User: My target is a STAS domain-containing protein from Mycobacteriaceae, possibly just one domain of it.

Target sequence: MPTNTVPTNTVTCHTARFEAAAPLPSTTVVTAHGELDAVNAQPLADFALQRANHALVLDLSEVEFFGTAGFSALHTLNVRSGADIDWVLVPSTAVSRLLRICDPDGALPQSETVDAAVTALHGAPRPSLLQLVAEPG

Starting minibinder, 81 residues: SYVKEEMMKIFKRDIKKQARKGDAIGVYFLESLLKRGEETDDKEELKWLLAIGIDFNKAVGDEEAKRNIIVLKGLLDRLNN

The two are predicted to dock like this:
Amino acid sequence: MPTNTVPTNTVTCHTARFEAAAPLPSTTVVTAHGELDAVNAQPLADFALQRANHALVLDLSEVEFFGTAGFSALHTLNVRSGADIDWVLVPSTAVSRLLRICDPDGALPQSETVDAAVTALHGAPRPSLLQLVAEPG
Amino acid sequence: SYVKEEMMKIFKRDIKKQARKGDAIGVYFLESLLKRGEETDDKEELKWLLAIGIDFNKAVGDEEAKRNIIVLKGLLDRLNN
């Protein structure tokens, strides 16, 4: 049995590259590399939502730039995940820096590592969906 | 400083523009950055705020935003030298 789970979906979109893998049947890990900008941020959210089943880990640990478009795309993803997809992001330094300023109350779910994220989605009680759903501004 | 003042003028104008469009998330985002900008004198933090302002204006994409990007990039270049 092969031990290498190679991502079957890889997309390059402007200054970023997206990859998807399904390490478990109900869990999708979407990884982004590079810079999230106005051209690729909403496409990242779409890419992730199209491939998510019940649990989504959005691995942003290799994201080098994160600003307005990225922030807006995370909120879009949070709203569109609804009751059907339980999700969490793994930040890079760039992502953490922005969210510390712009999401100080932790409306967007975060974990420190992909392993912790997978554990959080399967080993702990989920917060109420009403508390996780942000109203459009 | 000159860079900080010019950056904040652009952020304030962007806030008014997004408020007229009803973009509550955009307004919240820019107000958070403006507050950070008012509180900081750190050169590296100003560079970061400028990069975020450039990204914001790229997302807006209109002719005024394109002019703002030129100004913000010029301000960033002044700090990089």

What is the site like?

Expert: It combines helical target residues, including T68, A69, F71, R97, L98, I101 and C102, with loops at D37–A38 and F65–G67. It offers hydrophobic side chains and exposed backbone to helices 2 and 3 of the binder. Every structure and binding effect here comes from computational prediction, not measurement.

User: With the start as the parent sequence, what does L33→Q do?

Expert: Predicted affinity falls sharply. Binder L33, in helix 2, only grazes target L98 and C102, and the variant has no reliable placement. A polar amide may be unwelcome beside that hydrophobic patch, or leucine may support the binder's fold.

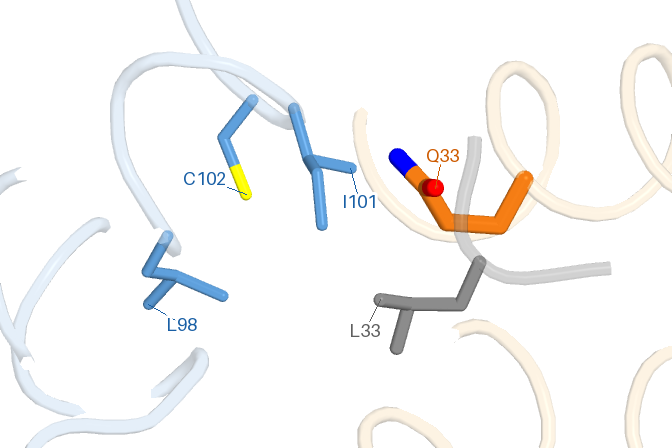
L33→Q near target L98, I101 and C102, with the old side chain gray, the new one orange and target residues blue. Throughout, dashed lines are the polar contacts of just the one model drawn; the discussion ignores those that don't recur across predictions.

User: What about E45→Q + D55→V?

Expert: This variant is predicted to bind far worse. In binder helix 3, E45 brushes target R97, while D55 rests on target F65 and hydrogen-bonds to the backbone of T68 and A69. Valine cannot make those side-chain bonds, a plausible cause, but the swaps are not separated and the new pose is uncertain.

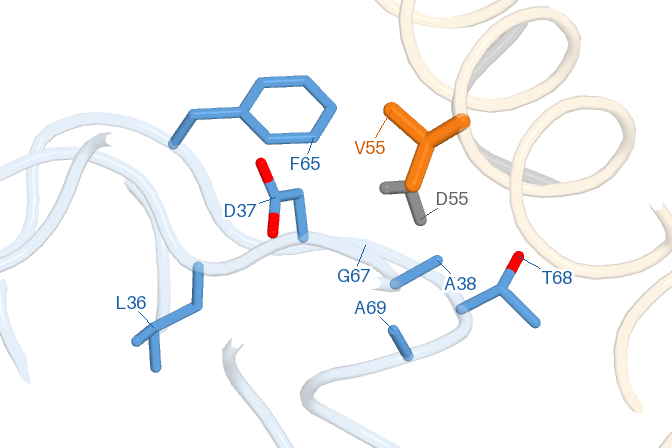
D55→V overlaid on the parent's pose, near target F65, T68 and A69.

User: And L33→Y + D55→A?

Expert: It is far inferior by the score, with no dependable pose. Alanine removes the binder carboxylate that bonds to the target backbone, while tyrosine adds bulk near target L98 and C102. Either could be responsible.

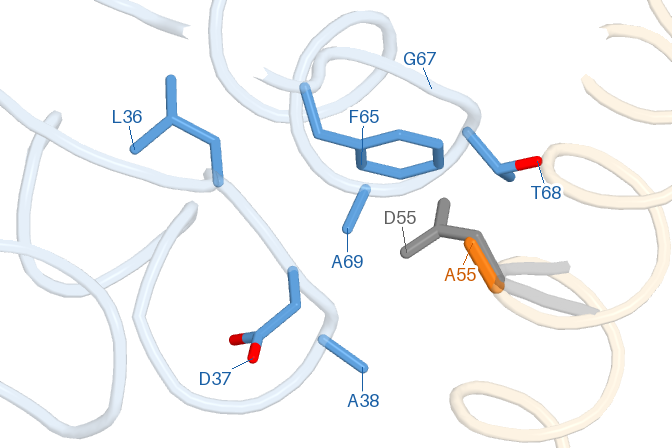
D55→A placed on the parent's pose, beside target F65, T68 and A69.

User: How does D55→H + K58→F fare?

Expert: The pair is predicted to destabilize the complex, and its contacts cannot be trusted. Binder K58, in helix 3, has only a glancing contact with target A38 to lose. Histidine may be a poor substitute for aspartate at target T68 and A69, since backbone amides at a helix start generally suit a negative charge.

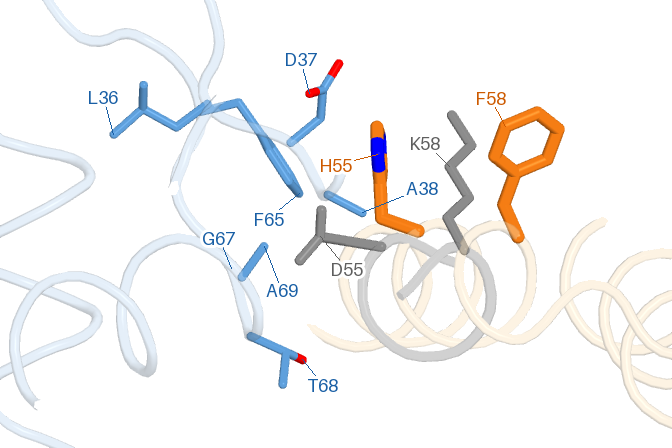
D55→H + K58→F with target A38, F65, T68 and A69.

User: What happens with W48→K?

Expert: Predicted affinity falls steeply. Binder W48, in helix 3, lies against target R97, L98 and I101. No clear pose emerges with lysine, which probably suffers from giving up the ring and bringing positive charge toward R97.

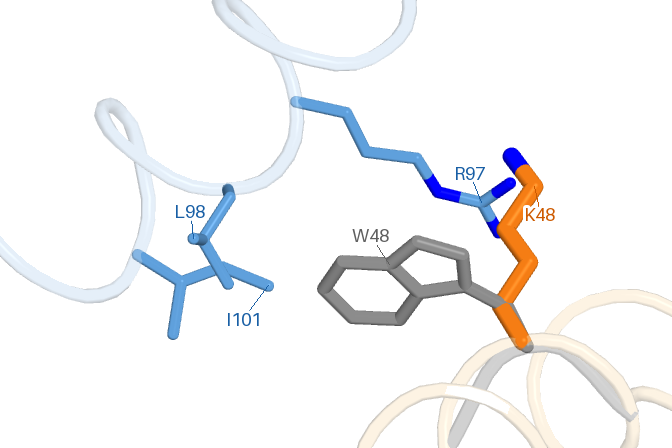
W48→K superposed on the parent's pose, with target R97, L98 and I101.

User: And W48→H?

Expert: Predicted affinity is about unchanged, so the parent sequence stays. Binder H48 keeps the contact with target R97 but loses those with L98 and I101. A smaller ring apparently serves about as well as tryptophan.

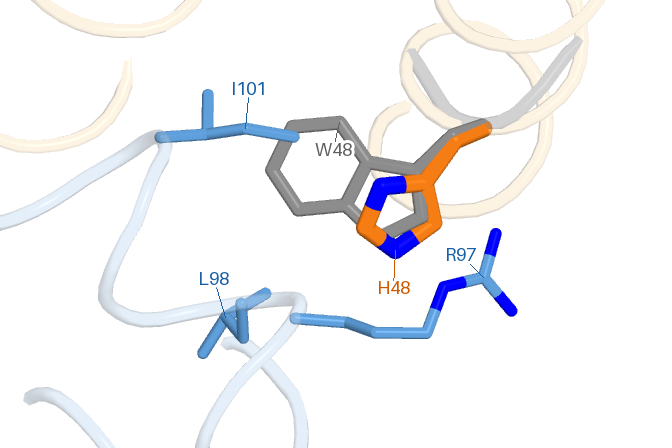
W48→H, with the old binder overlaid on the new pose, near target R97, L98 and I101.

User: What does F29→W + R36→M give?

Expert: It is predicted to bind much worse. In binder helix 2, F29 nestles among target G67, T68, F71, L98 and C102, and R36 leans on target I101. Tryptophan may be too large for that space, but without a credible pose or separate swaps the cause stays open.

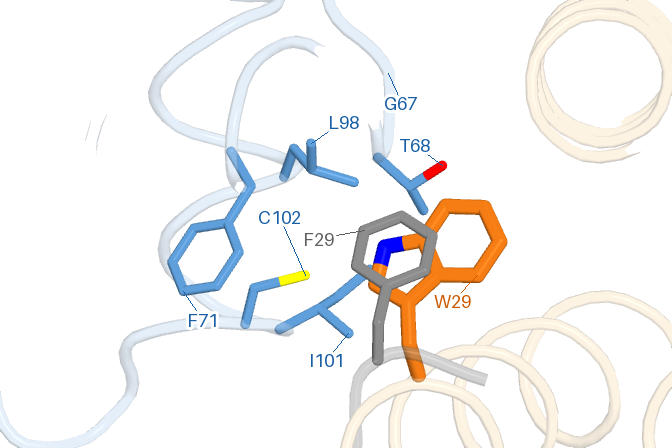
F29→W among target G67, T68, F71, L98 and C102.

User: How about R36→W + E44→Q?

Expert: This variant is inferior by the score, and its placement is uncertain. Binder E44, in helix 3, has no lasting target contact, so the bulky ring replacing R36 beside target I101 is a natural suspect, though an indirect effect of E44→Q is possible.

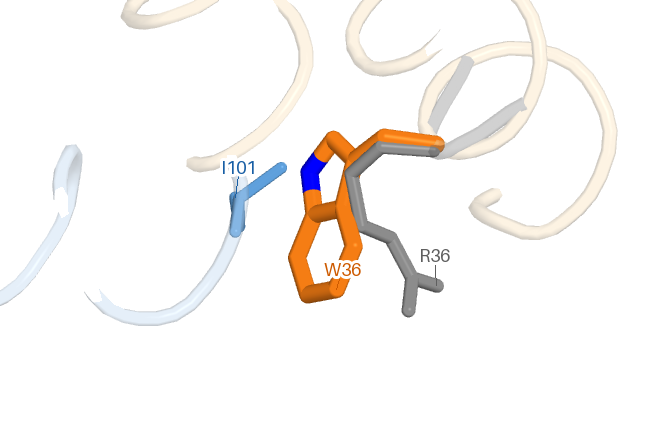
R36→W set onto the parent's pose, beside target I101.

User: What does A59→L do?

Expert: It is level by the score and is not kept. Binder A59, in helix 3, hardly reaches target A38, whereas leucine packs against both A38 and T68. Extra contact here brings no evident benefit.

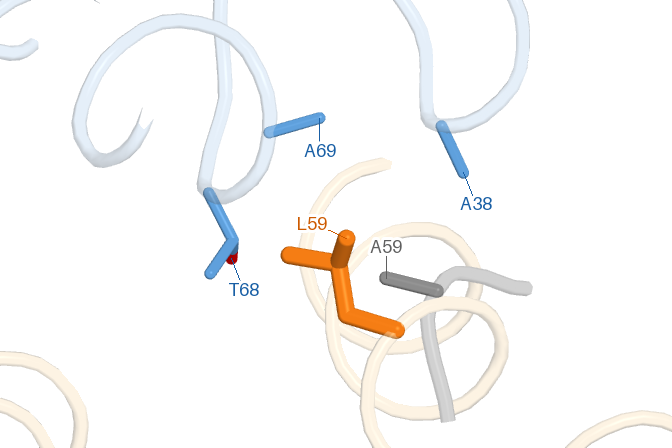
A59→L with target A38, T68 and A69.

User: And Y28→H?

Expert: Predicted affinity rises, and this becomes the parent sequence. Binder Y28, in helix 2, touches target C102 and hydrogen-bonds to its backbone. Histidine keeps that bond and packs against target F71 instead, suggesting that the smaller polar ring fits better between them.

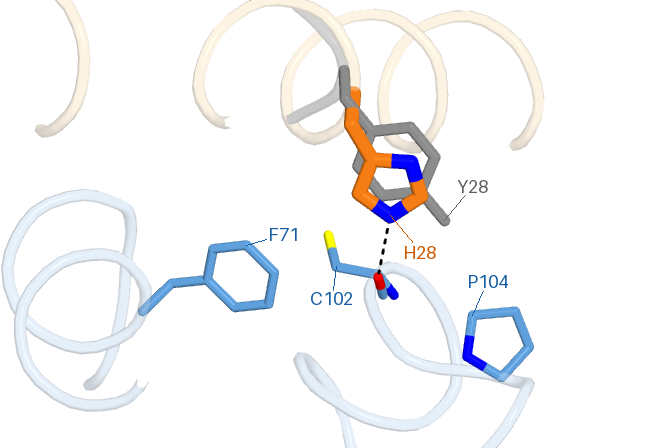
Y28→H beside target F71, C102 and P104.

User: What about F29→I + W48→Y?

Expert: The variant is predicted to bind far better, and both swaps are carried forward. Binder I29 keeps only target T68 and F71 from phenylalanine's contacts. Binder Y48 still lies against target R97 and I101 and adds a hydrogen bond to the L98 backbone. Binder D55 also gains a bond to target T68. This variant alone cannot divide the credit.

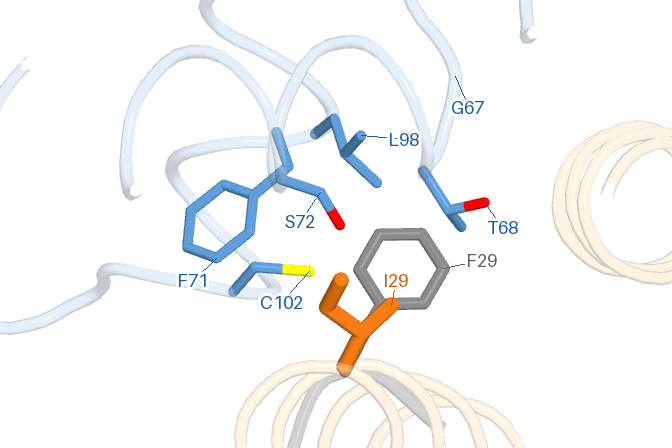
F29→I near target T68, F71, L98 and C102.

User: How does Y48→F compare with that parent sequence?

Expert: It is predicted to bind worse. Phenylalanine packs against target R97, L98 and I101 but lacks the hydroxyl that bonds to the L98 backbone. That bond appears to matter, and a new backbone hydrogen bond between binder E44 and target R97 does not compensate.

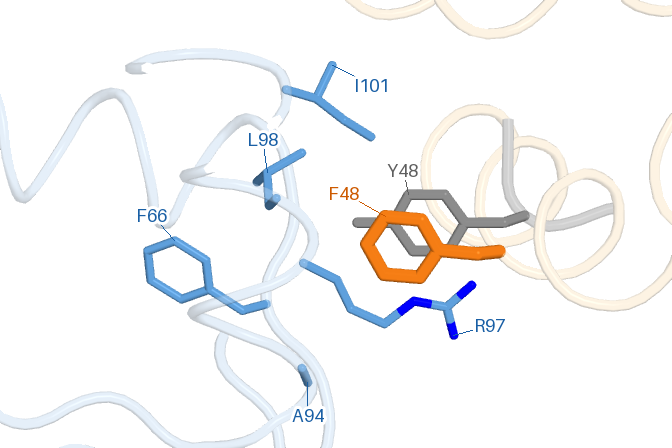
Y48→F with target R97, L98 and I101.

User: And Y48→R?

Expert: This swap is predicted to destabilize the complex severely. Tyrosine's packing and backbone bond disappear, arginine sits close to the likewise positive target R97, and binder E45 loses its salt bridge to R97. Charge repulsion would fit the lysine result too.

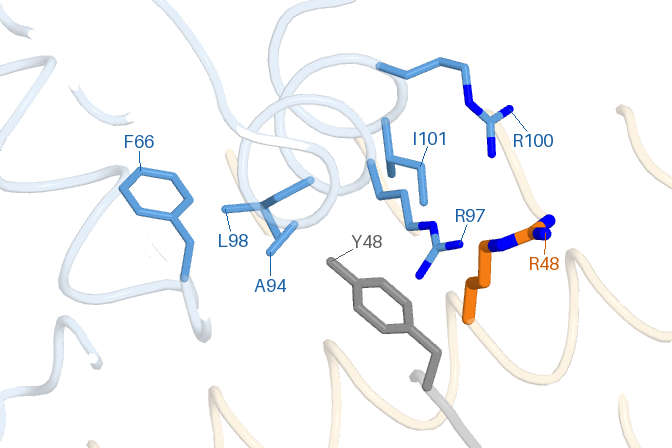
Y48→R near target R97, L98, R100 and I101.

User: What comes of S32→Y + L49→I?

Expert: Predicted affinity falls. Binder S32, in helix 2, sits against target I101 and C102, and tyrosine keeps both while reaching P104. In helix 3, binder position 49 loses its faint touch on target I101. These contacts do not clearly explain the decline.

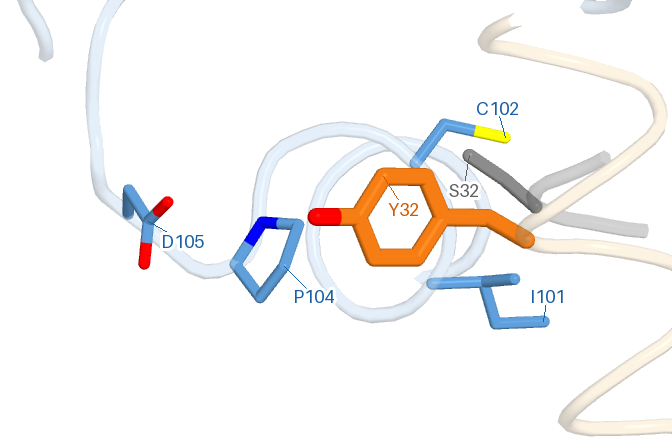
S32→Y beside target I101, C102, P104 and D105.

User: What about R36→L?

Expert: It is inferior by the score. Leucine contacts target I101 just as arginine does, but binder Y48 loses its hydrogen bond to the target L98 backbone. Arginine may help indirectly, by keeping the tyrosine in position.

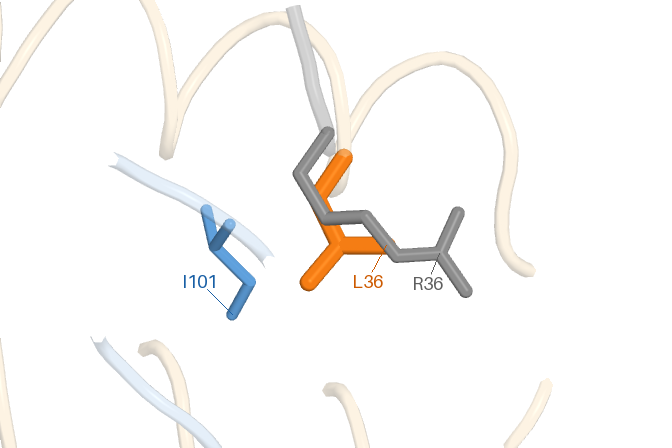
R36→L next to target I101.

User: And reversing an earlier swap with I29→F?

Expert: Predicted affinity holds about steady, and I29 stays. Phenylalanine regains target G67, L98 and C102 alongside T68 and F71, to no clear advantage. This points to W48→Y as the main source of the earlier pair's gain.

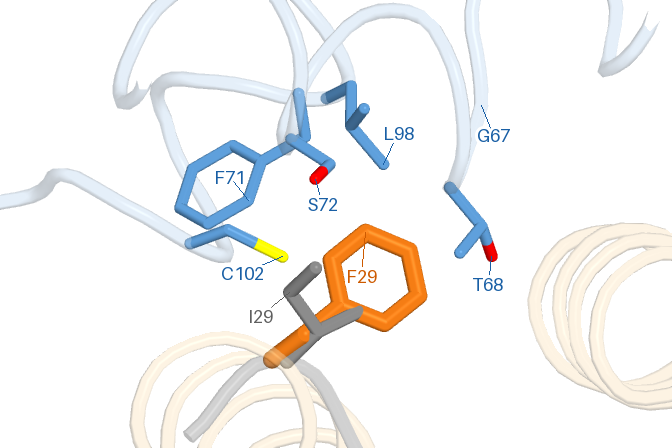
I29→F among target G67, T68, F71, L98 and C102.

User: How does H28→I + S32→I fare?

Expert: It is predicted to bind far worse and cannot be placed reliably. Isoleucine cannot reproduce the bond from binder H28 to the target C102 backbone, and a branched side chain at binder position 32 may crowd target I101 and C102. Either or both could contribute.

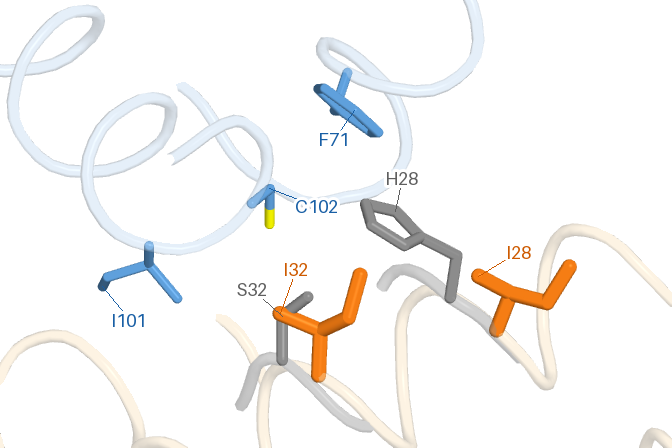
H28→I + S32→I with target F71, I101 and C102.

User: What does I52→Q do?

Expert: It is predicted to stabilize the complex and joins the parent sequence. Binder I52, in helix 3, contacts target L98. Glutamine keeps that contact, adds packing against target G67 and T68, and hydrogen-bonds to the backbone of F66 and T68.

Nearby, binder I29 reaches target S72, and binder L33 reaches target T68. Binder D55 loses its packing against target F65 and a bond to T68, though it still bonds to that residue's backbone, and it approaches the negatively charged target D37. Glutamine's new backbone bonds plausibly outweigh those costs.

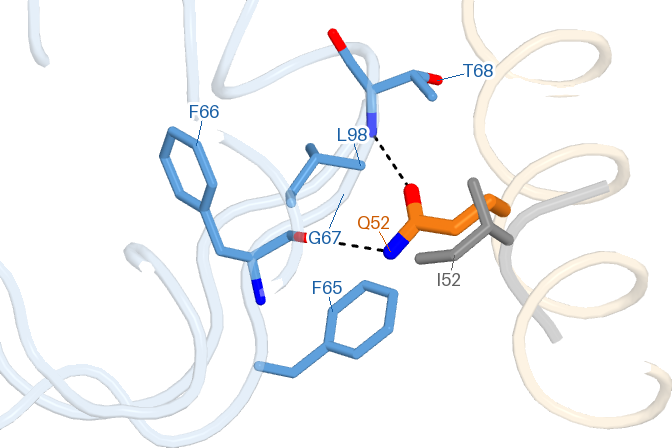
I52→Q with target F65, F66, G67, T68 and L98.

User: Which design ranks highest overall?

Expert: The one carrying Y28→H + F29→I + W48→Y + I52→Q. It is predicted to bind far better than the start, and its interface is modelled with confidence.

Its sequence: SYVKEEMMKIFKRDIKKQARKGDAIGVHILESLLKRGEETDDKEELKYLLAQGIDFNKAVGDEEAKRNIIVLKGLLDRLNN

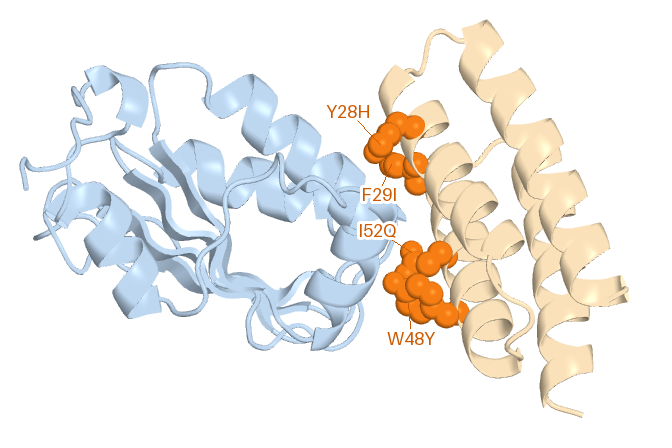
The final complex, with the target pale blue, the binder pale orange and side chains that differ from the start as orange spheres.

User: So what does this target want from a binder?

Expert: The predictions favor side chains that hydrogen-bond to exposed target backbone while packing against the surface around it. On the binder, that means histidine at 28 for target C102 and F71, tyrosine at 48 for target R97, L98 and I101, and glutamine at 52 for target F66 through T68. They also favor keeping binder D55 against the backbone of target T68 and A69, although it is only ever replaced alongside another swap.

Around those binder positions, they favor leucine at 33, arginine at 36 and, less certainly, a small residue at 32. Position 29 accepts either isoleucine or phenylalanine against target T68 and F71.

They disfavor a positive charge at binder position 48, next to target R97, and the loss of the tyrosine hydroxyl there. Bulk for its own sake is not rewarded: larger side chains at binder positions 29 and 59 touch more of the target without raising predicted affinity.